# Mutations in a minibinder against a Deinococcus VapC toxin

The target is a VapC family toxin from a type II toxin-antitoxin system of Deinococcus.

Target sequence: MIVLDASALLTYFFGEPGADQVEKRLPGSVMHTVNYAEVLSKLAERGLAPKAAEHQLEQAGLSQVIRIDAGTSADALAVARLRPLTRAAGLSLGDRYCLALADRLGVAAATTDRSWGTLDLGIPVEVLR

Starting binder sequence: MSEKERKAEKLLEILEKQEKEFPDQLKELLEEVKEKRAKGEEIDPDSVNLEMMRRIFQFLMSQ

Folding the sequences together gives this model.
């Protein structure tokens, strides 16, 4: 089991460099609801209404492959604690929710962003290229 | 009937329904899956599901 950030799933959908490595990790993976909102937001920017995008993802069977974690209030505290440790690498709020979830579940976080590979957080990170 | 076969049947139902809406994107994928099943070859439902989603969303993002 591995936790995906939004960049990983979007890299797969767009066919960008790293998409093949992401594909190998997708079955049985988990995504925080905040990162899922980022995915839906990207689709909305391209003109696909969020409810239609969510419906299409469900009709295509997203829940058969990826589990969306609803999150907990403890995630907000973990995200705040991560801010000073990730600021220099430029990680977003959503990136910190991904890391917080990985820490809570005791599994690695996966990303296509190479800057995560420089972090020493005590949370395992896989950079998928 | 095994759990793998039931998952494959559910995938085929989803793929057939989606192909009606996205024929250009999914016709070849659907035919490949049907051929493998007719030959008794195993399919990986997760891999097919992911490829279907990828093709649909690449098309939607190209609009």
């Amino acid at each position: 089991m591995i936790v995906l950030d939004a960049s990983a799933l979007l890299t797969y959908f767009f066919g960008e460099p790293g998409a093949d490595q992401v594909e190998k990790r997708l079955p049985g993976s988990v995504m925080h609801t905040v990162n899922y909102a980022e995915v839906l937001s990207k689709l909305a920017e391209r003109g696909l209404a969020p409810k239609a995008a969510e419906h299409q993802l469900e009709q295509a069977g997203l829940s058969q492959v990826i589990r969306i974690d609803a999150g907990t209030s403890a995630d907000a505290l973990a995200v705040a604690r991560l801010r000073p440790l990730t600021r220099a690498a430029g990680l977003s709020l959503g990136d910190r929710y991904c890391l917080a979830l990985a820490d809570r579940l005791g599994v690695a976080a996966a990303t296509t962003d190479r800057s995560w590979g420089t972090l020493d957080l005590g949370i395992p990170v896989e950079v998928l290229r | 009937m095994s759990e793998k076969e039931r998952k494959a049947e559910k995938l085929l139902e989803i793929l057939e329904k989606q192909e009606k809406e996205f024929p250009d994107q999914l016709k070849e994928l659907l035919e490949e899956v049907k051929e493998k099943r007719a030959k008794g070859e195993e399919i990986d439902p997760d891999s097919v599901n992911l490829e279907m989603m990828r093709r649909i969303f690449q098309f939607l993002m190209s609009q």

All structures and binding outcomes here are computed, and none is measured by experiment.

(1) The mutant carrying K17Y and L50I is predicted to bind worse than the starting design, which is kept. Binder Lys17, in helix 1, has no stable contact with the target. Binder Leu50, in helix 3, lies against target Tyr12, Leu26, Pro27 and Val65, and its backbone hydrogen-bonds to Tyr12. Isoleucine branches closer to the backbone and may fit this nonpolar patch less well, but the mutant cannot be placed reliably on the target, and either mutation could be responsible.

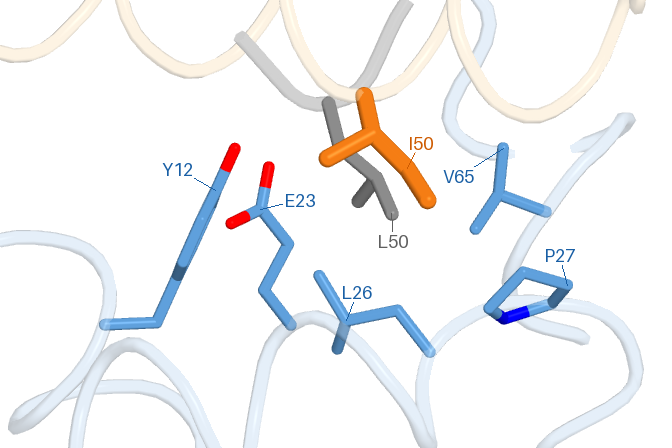
L50I beside target Tyr12, Leu26, Pro27 and Val65, with the old side chain in gray, the new one in orange and target residues in blue. Each close-up shows one of several predicted models, with close polar atoms joined by dashes; the text follows the consensus of the predictions, so the two can differ.

(2) L50I combined with M53L scores below the starting design. Binder Met53 sits about a helical turn from Leu50 and touches target Ala60 and Leu62. Both replacements remain hydrophobic, yet the modelled complex is too uncertain to show their contacts. Suspicion falls on L50I because the first mutant shares it, although neither mutant isolates it.

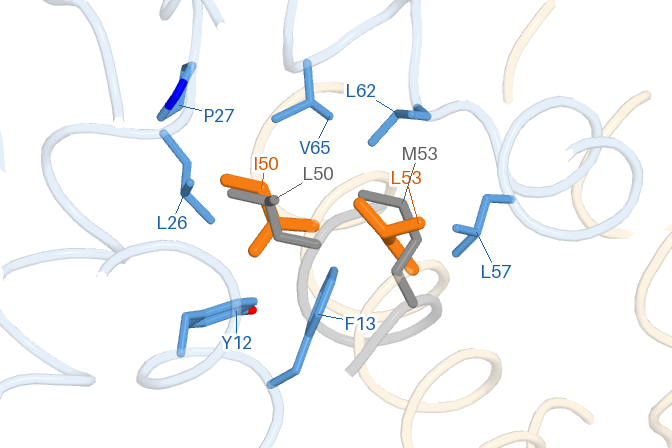
L50I and M53L with target Tyr12, Phe13, Leu26, Leu57, Leu62 and Val65.

(3) N49T gives a better predicted binder and becomes the best design so far. Binder Asn49, in helix 3, contacts target Val65, whereas Thr49 reaches both Val65 and the loop residue Gly61. Threonine keeps a polar group and brings a methyl group, which plausibly sits more snugly than an amide against this largely nonpolar surface.

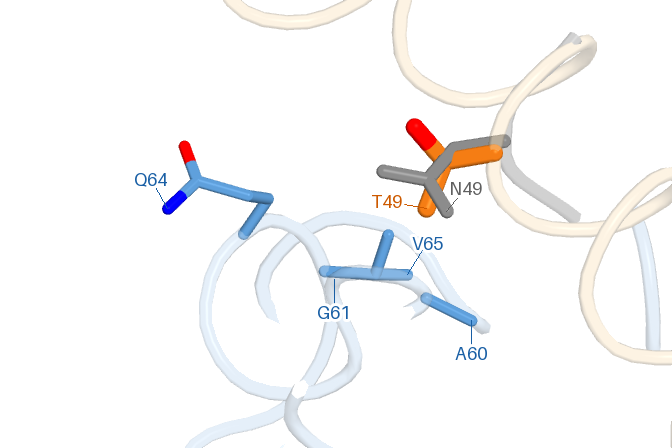
N49T with target Ala60, Gly61, Gln64 and Val65.

(4) E21L with I56V leaves computed binding about the same, and the N49T design is retained. Binder Glu21, in helix 1, only grazes target Gln56, and Leu21 finds no lasting partner. In helix 3, binder Val56 rests against target Gln56 just as Ile56 does. The smaller side chain thus appears sufficient for this contact.

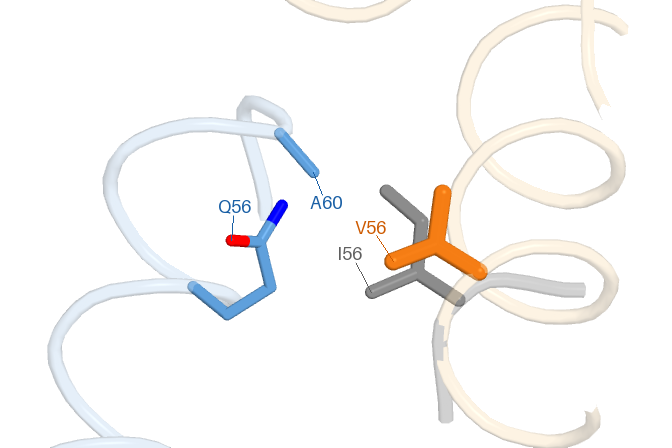
I56V with target Gln56 and Ala60.

(5) Together, L50V and M61L are predicted to be harmless, but they bring no gain and are not adopted. Binder Val50 keeps the contacts of Leu50 and adds target Glu23. Near the end of helix 3, binder Met61 touches target Phe14, Leu43 and Arg46, while Leu61 exchanges Arg46 for Phe13. Elsewhere, binder Asp46 gains target Val65, but binder Met53 loses target Ala60, binder Gln58 loses its hydrogen bond to the target Phe13 backbone, and binder Glu51 approaches the like charge of target Glu23. These gains and losses may roughly cancel.

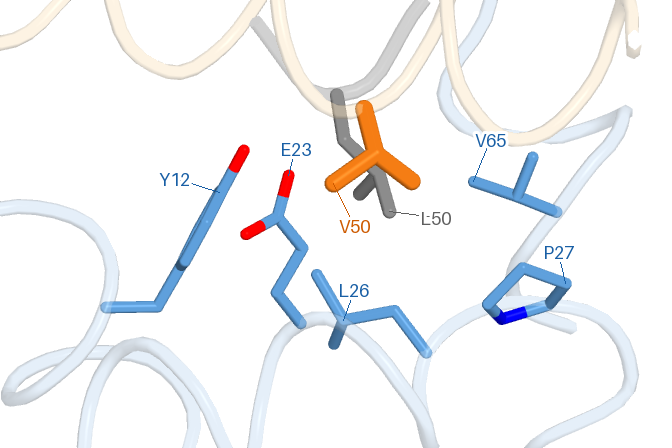
L50V with target Tyr12, Glu23, Leu26, Pro27 and Val65.

(6) With I56R and F57W, computed binding goes down sharply. In the best design so far, binder Ile56 touches target Gln56, and binder Phe57 nestles against target Phe13 and Leu43. No dependable bound arrangement emerges for the mutant. Tryptophan may be too large for this hydrophobic site, or the long, charged arginine may be unwelcome beside it.

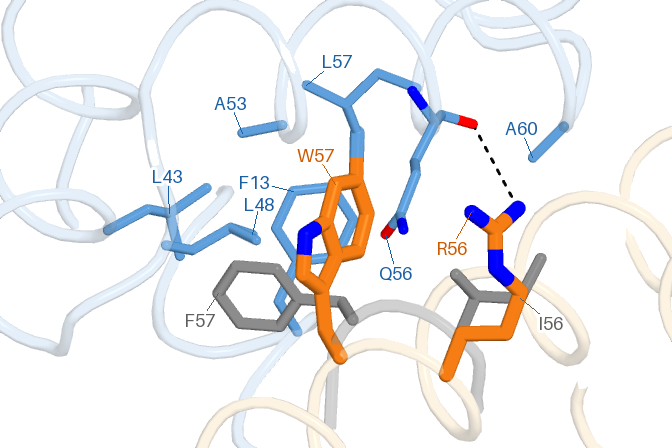
F57W and I56R with target Phe13, Leu43, Leu48, Gln56 and Leu57.

(7) M61R alone is predicted to be very harmful. Binder Met61 lays a flexible, nonpolar chain against target Phe14, Leu43 and Arg46. Arginine would bring a positive charge to those hydrophobic side chains and close to the like charge of target Arg46. This is a likely cause of the loss, though it is inferred from the old contacts because the mutant's position on the target is uncertain.

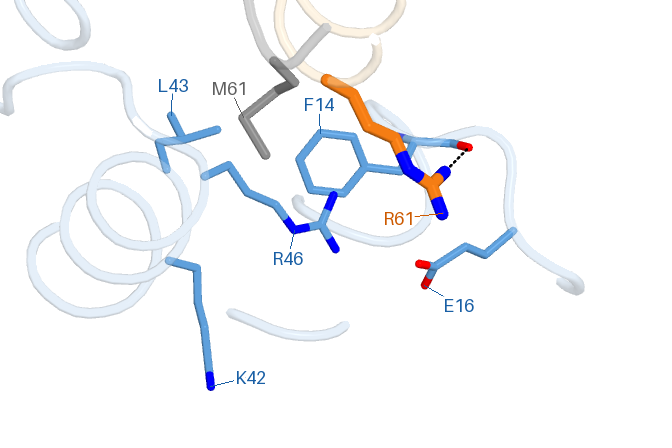
M61R with target Phe14, Lys42, Leu43 and Arg46.

(8) The mutant with F57H and L60Q is a far poorer predicted binder than the best design so far. Binder Phe57 covers target Phe13 and Leu43, and binder Leu60, a turn further along helix 3, meets target Leu48 and Gln56. Both replacements are more polar, and the mutant has no well-defined binding mode. Loss of hydrophobic surface on this face of the helix is a reasonable explanation, with the share of each mutation unknown.

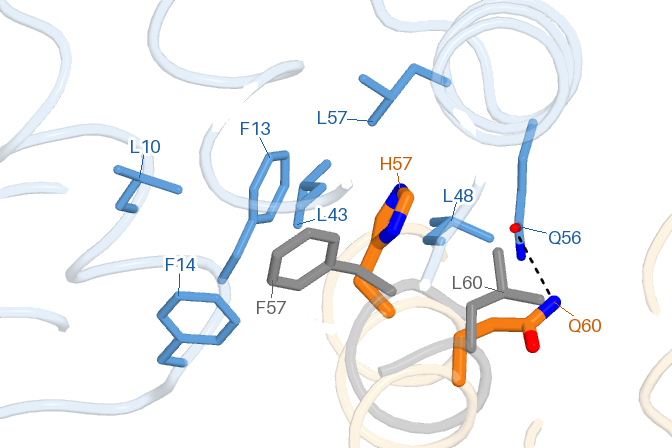
F57H and L60Q with target Phe13, Phe14, Leu43, Leu48 and Gln56.

(9) T49V with M53Y scores far below the best design so far. Binder Thr49 contacts target Gly61 and Val65, and Met53 in that design lies among target Phe13, Ala60 and Leu62. Valine resembles threonine in shape but lacks its hydroxyl, while tyrosine replaces a flexible chain with a rigid, polar-tipped ring. Crowding by the ring is possible, but the new contacts cannot be assigned and a cost from T49V cannot be excluded.

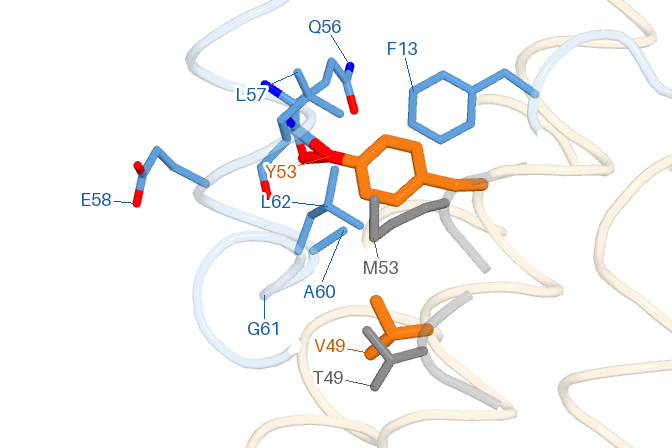
M53Y and T49V with target Phe13, Leu57, Ala60, Gly61 and Leu62.

(10) E21A is predicted to be harmless, with no improvement to carry forward. Binder Glu21 makes only a marginal contact with target Gln56, and Ala21 makes no persistent contact. The glutamate side chain therefore seems to contribute little to the interface.

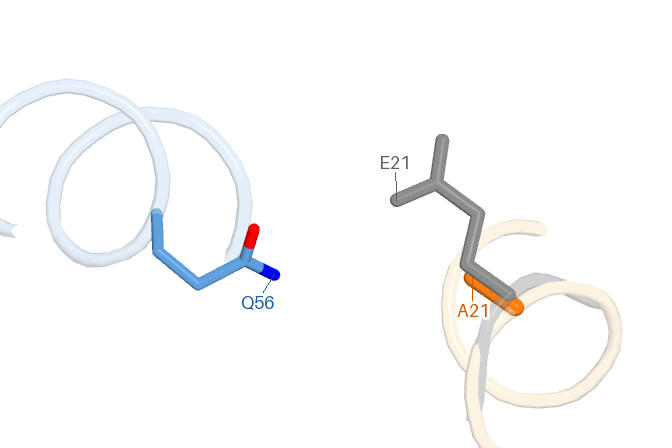
E21A with target Gln56.

(11) Computed binding goes down with M53W. Binder Trp53 retains the methionine's contacts with target Phe13, Ala60 and Leu62, extends to Val65 and Ile66, and donates a hydrogen bond to the Ala60 backbone. Meanwhile, binder Gln58 loses its hydrogen bond to the backbone of target Phe13. The bulky ring may shift how helix 3 sits, so that a richer local contact comes at a cost further along.

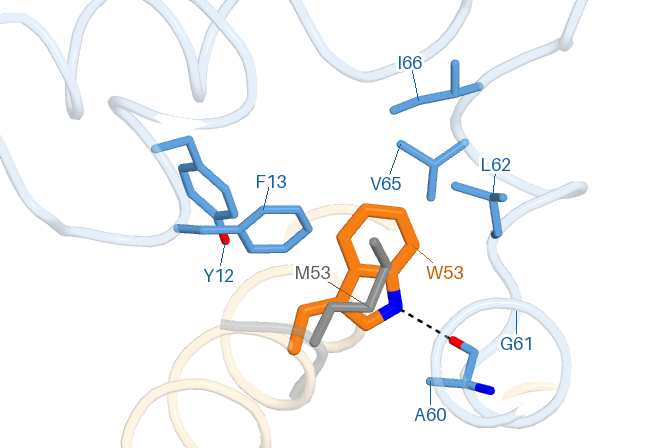
M53W with target Phe13, Ala60, Leu62, Val65 and Ile66.

(12) The Q58V mutant is predicted to bind worse than the best design so far. The amide of binder Gln58 hydrogen-bonds to the backbone of target Phe13, whereas the shorter Val58 has no side-chain donor and only brushes that residue. Losing the bond probably contributes, as may valine's lower preference for helices.

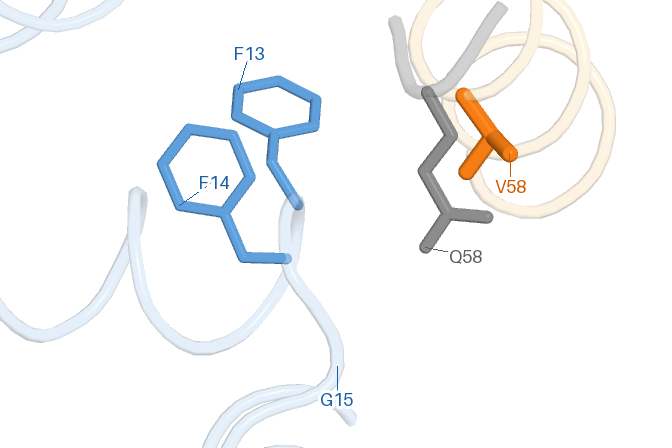
Q58V with target Phe13, Phe14 and Gly15.

(13) I14F yields a poorer predicted binder. Binder Ile14 reaches from helix 1 to target Ala60, which also meets binder helix 3. The mutant is not positioned with enough certainty to describe what Phe14 touches, but an aromatic ring may be too large for this shared space.

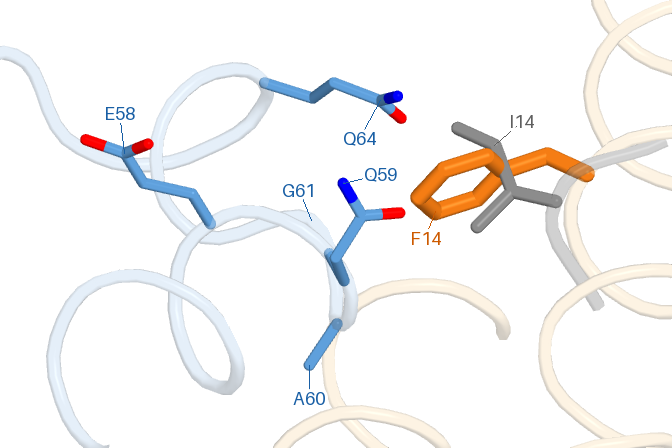
I14F with target Gln59, Ala60, Gly61 and Gln64.

(14) D46I paired with M53Y is predicted to be strongly harmful. Binder Asp46, early in helix 3, lies against target Pro27, and binder Met53 against target Phe13, Ala60 and Leu62. The modelled mutant settles into no trustworthy complex. Both tyrosine mutants and the isolated tryptophan mutation are consistent with a poor fit for large aromatics at binder position 53, although D46I may add a penalty of its own.

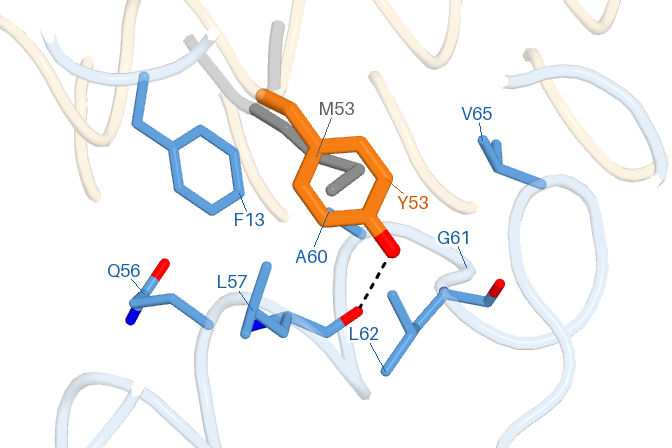
M53Y with target Phe13, Leu57, Ala60, Leu62 and Val65.

(15) With E21Y and D46F, the binder is predicted to bind far worse. Aromatic rings replace binder Glu21, at the fringe of target Gln56, and binder Asp46, beside target Pro27, and their own contacts remain unresolved. Since binder position 21 accepts alanine and leucine, and both mutants lacking Asp46 fare badly, D46F is the likelier cause. Aspartate often stabilizes the start of a helix, but its role here is not isolated.

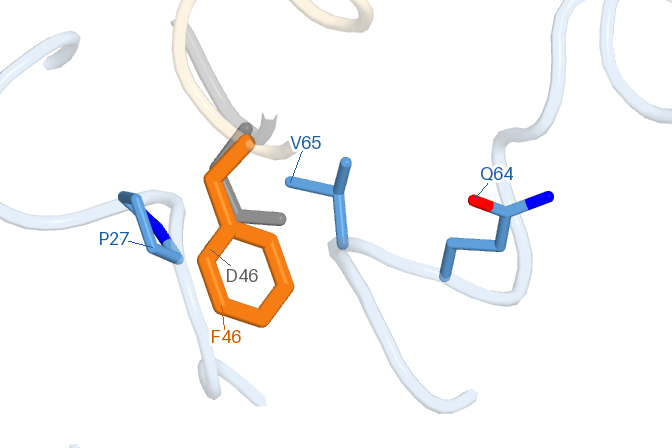
D46F with target Pro27, Gln64 and Val65.

(16) M52L with L60F scores about level with the best design so far, which still carries only N49T. Binder Leu52 preserves the methionine's contact with target Ala60, and binder Phe60 preserves the leucine's contacts with target Leu48 and Gln56. Binder Met61 gains a contact with target Lys42 and a backbone hydrogen bond to target Arg46, while binder Ile14 loses target Ala60. Both mutated positions appear to allow some exchange among hydrophobic side chains.

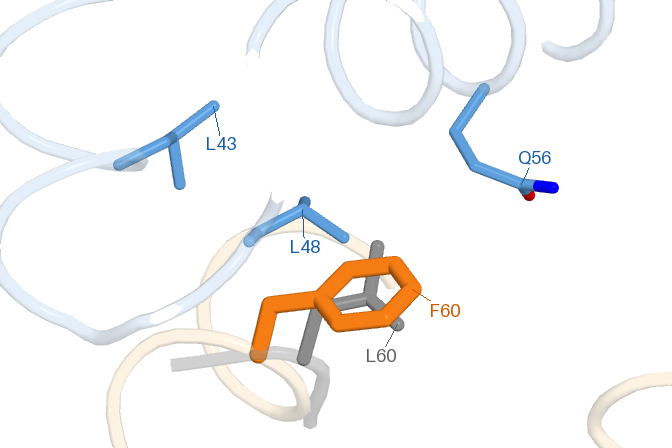
L60F with target Leu43, Leu48 and Gln56.

(17) With E21K and M53L, computed binding goes up greatly, and this mutant becomes the best design so far. Binder Lys21 hydrogen-bonds to target Gln56, which Glu21 scarcely reaches. Binder Leu53 keeps target Ala60 and Leu62 and trades Phe13 for Leu57. In addition, binder Gln18 meets target Ala60, binder Phe57 reaches target Leu10, and binder Arg54 hydrogen-bonds to the backbone of target Tyr12. Lysine offers a long hydrogen-bond donor, and the compact leucine may let helix 3 seat more closely, but neither mutation can be credited alone. The result also suggests that the loss in mutant 2 comes from L50I or from the different background.

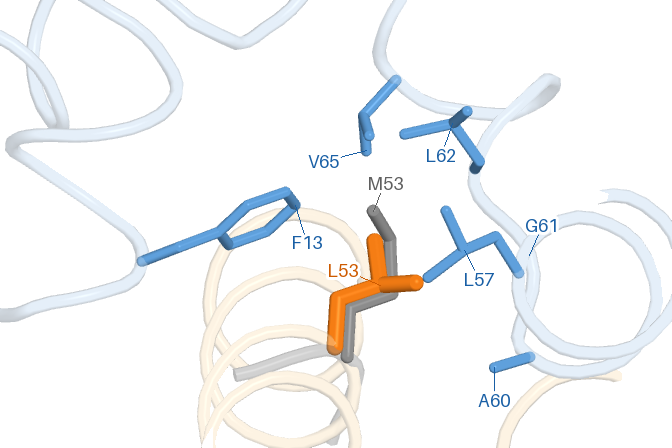
M53L with target Phe13, Leu57, Ala60 and Leu62.

(18) L50V and M61L, applied to this new background, are predicted to be harmful and are not kept. Binder Val50 again adds target Glu23 to the leucine's contacts. Binder Leu61 gains target Phe13 and Leu48 but gives up Lys42 and the backbone hydrogen bond to Arg46. Although binder Phe57 gains target Leu48 and Gln56, binder Glu51 and Arg54 lose their hydrogen bonds to target Tyr12, Arg54 leaves target Phe13, and Glu51 again nears the negative charge of target Glu23. The pair is neutral in mutant 5 and may cost more here because it disrupts interactions that the earlier design lacks.

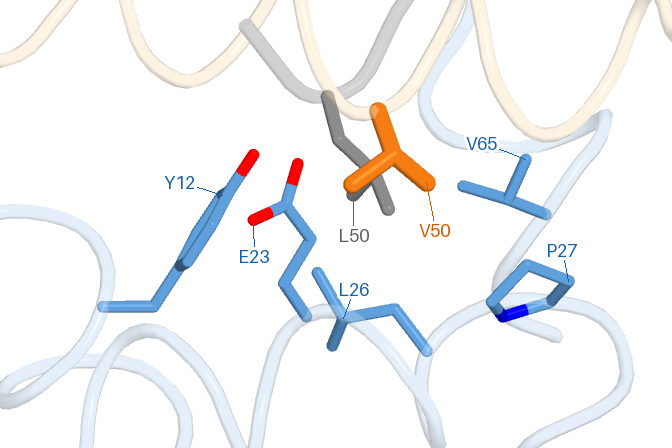
L50V with target Tyr12, Glu23, Leu26, Pro27 and Val65.

The best design overall is mutant 17, carrying E21K, N49T and M53L. It is predicted to bind far better than the starting design, and its interface is modelled with confidence.

Final binder sequence: MSEKERKAEKLLEILEKQEKKFPDQLKELLEEVKEKRAKGEEIDPDSVTLEMLRRIFQFLMSQ

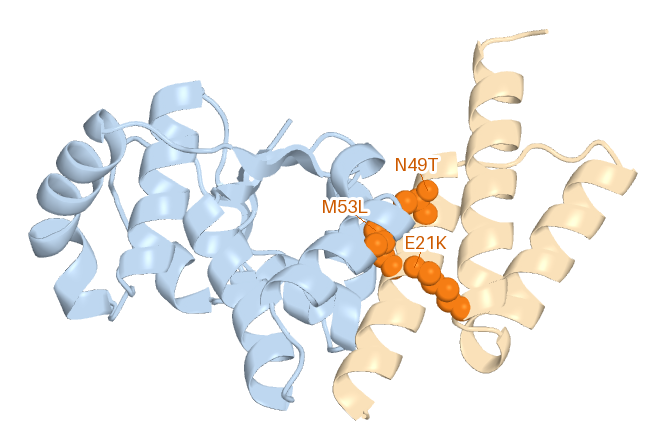
The final complex, with the target in pale blue, the binder in pale orange and the side chains changed by E21K, N49T and M53L as orange spheres.

The predictions favor a binder whose helix 3 presents a closely fitted hydrophobic face. Binder Leu50 covers target Tyr12, Leu26, Pro27 and Val65, with the small Thr49 alongside at target Gly61 and Val65. Binder position 53 suits a medium-sized nonpolar side chain, with leucine meeting target Leu57, Ala60 and Leu62. The binder's aromatic Phe57, nonpolar Leu60 and flexible Met61 together cover target Leu10, Phe13, Phe14, Leu43 and Leu48. Around this face, the favored design uses long hydrogen-bond donors: binder Arg54 and Gln58 reach the target backbone at Tyr12 and Phe13, and binder Gln18 and Lys21 reach target Gln56 from helix 1.

Binder positions 52, 56 and 60 tolerate the hydrophobic exchanges tried. Single mutations argue against arginine at binder position 61, valine at 58, phenylalanine at 14 and tryptophan at 53. With less certainty, because the evidence comes from paired mutations, the predictions also disfavor tyrosine at 53, isoleucine or valine at 50, hydrophobic replacements for Asp46, tryptophan at 57, and polar or charged side chains at 56, 57 and 60.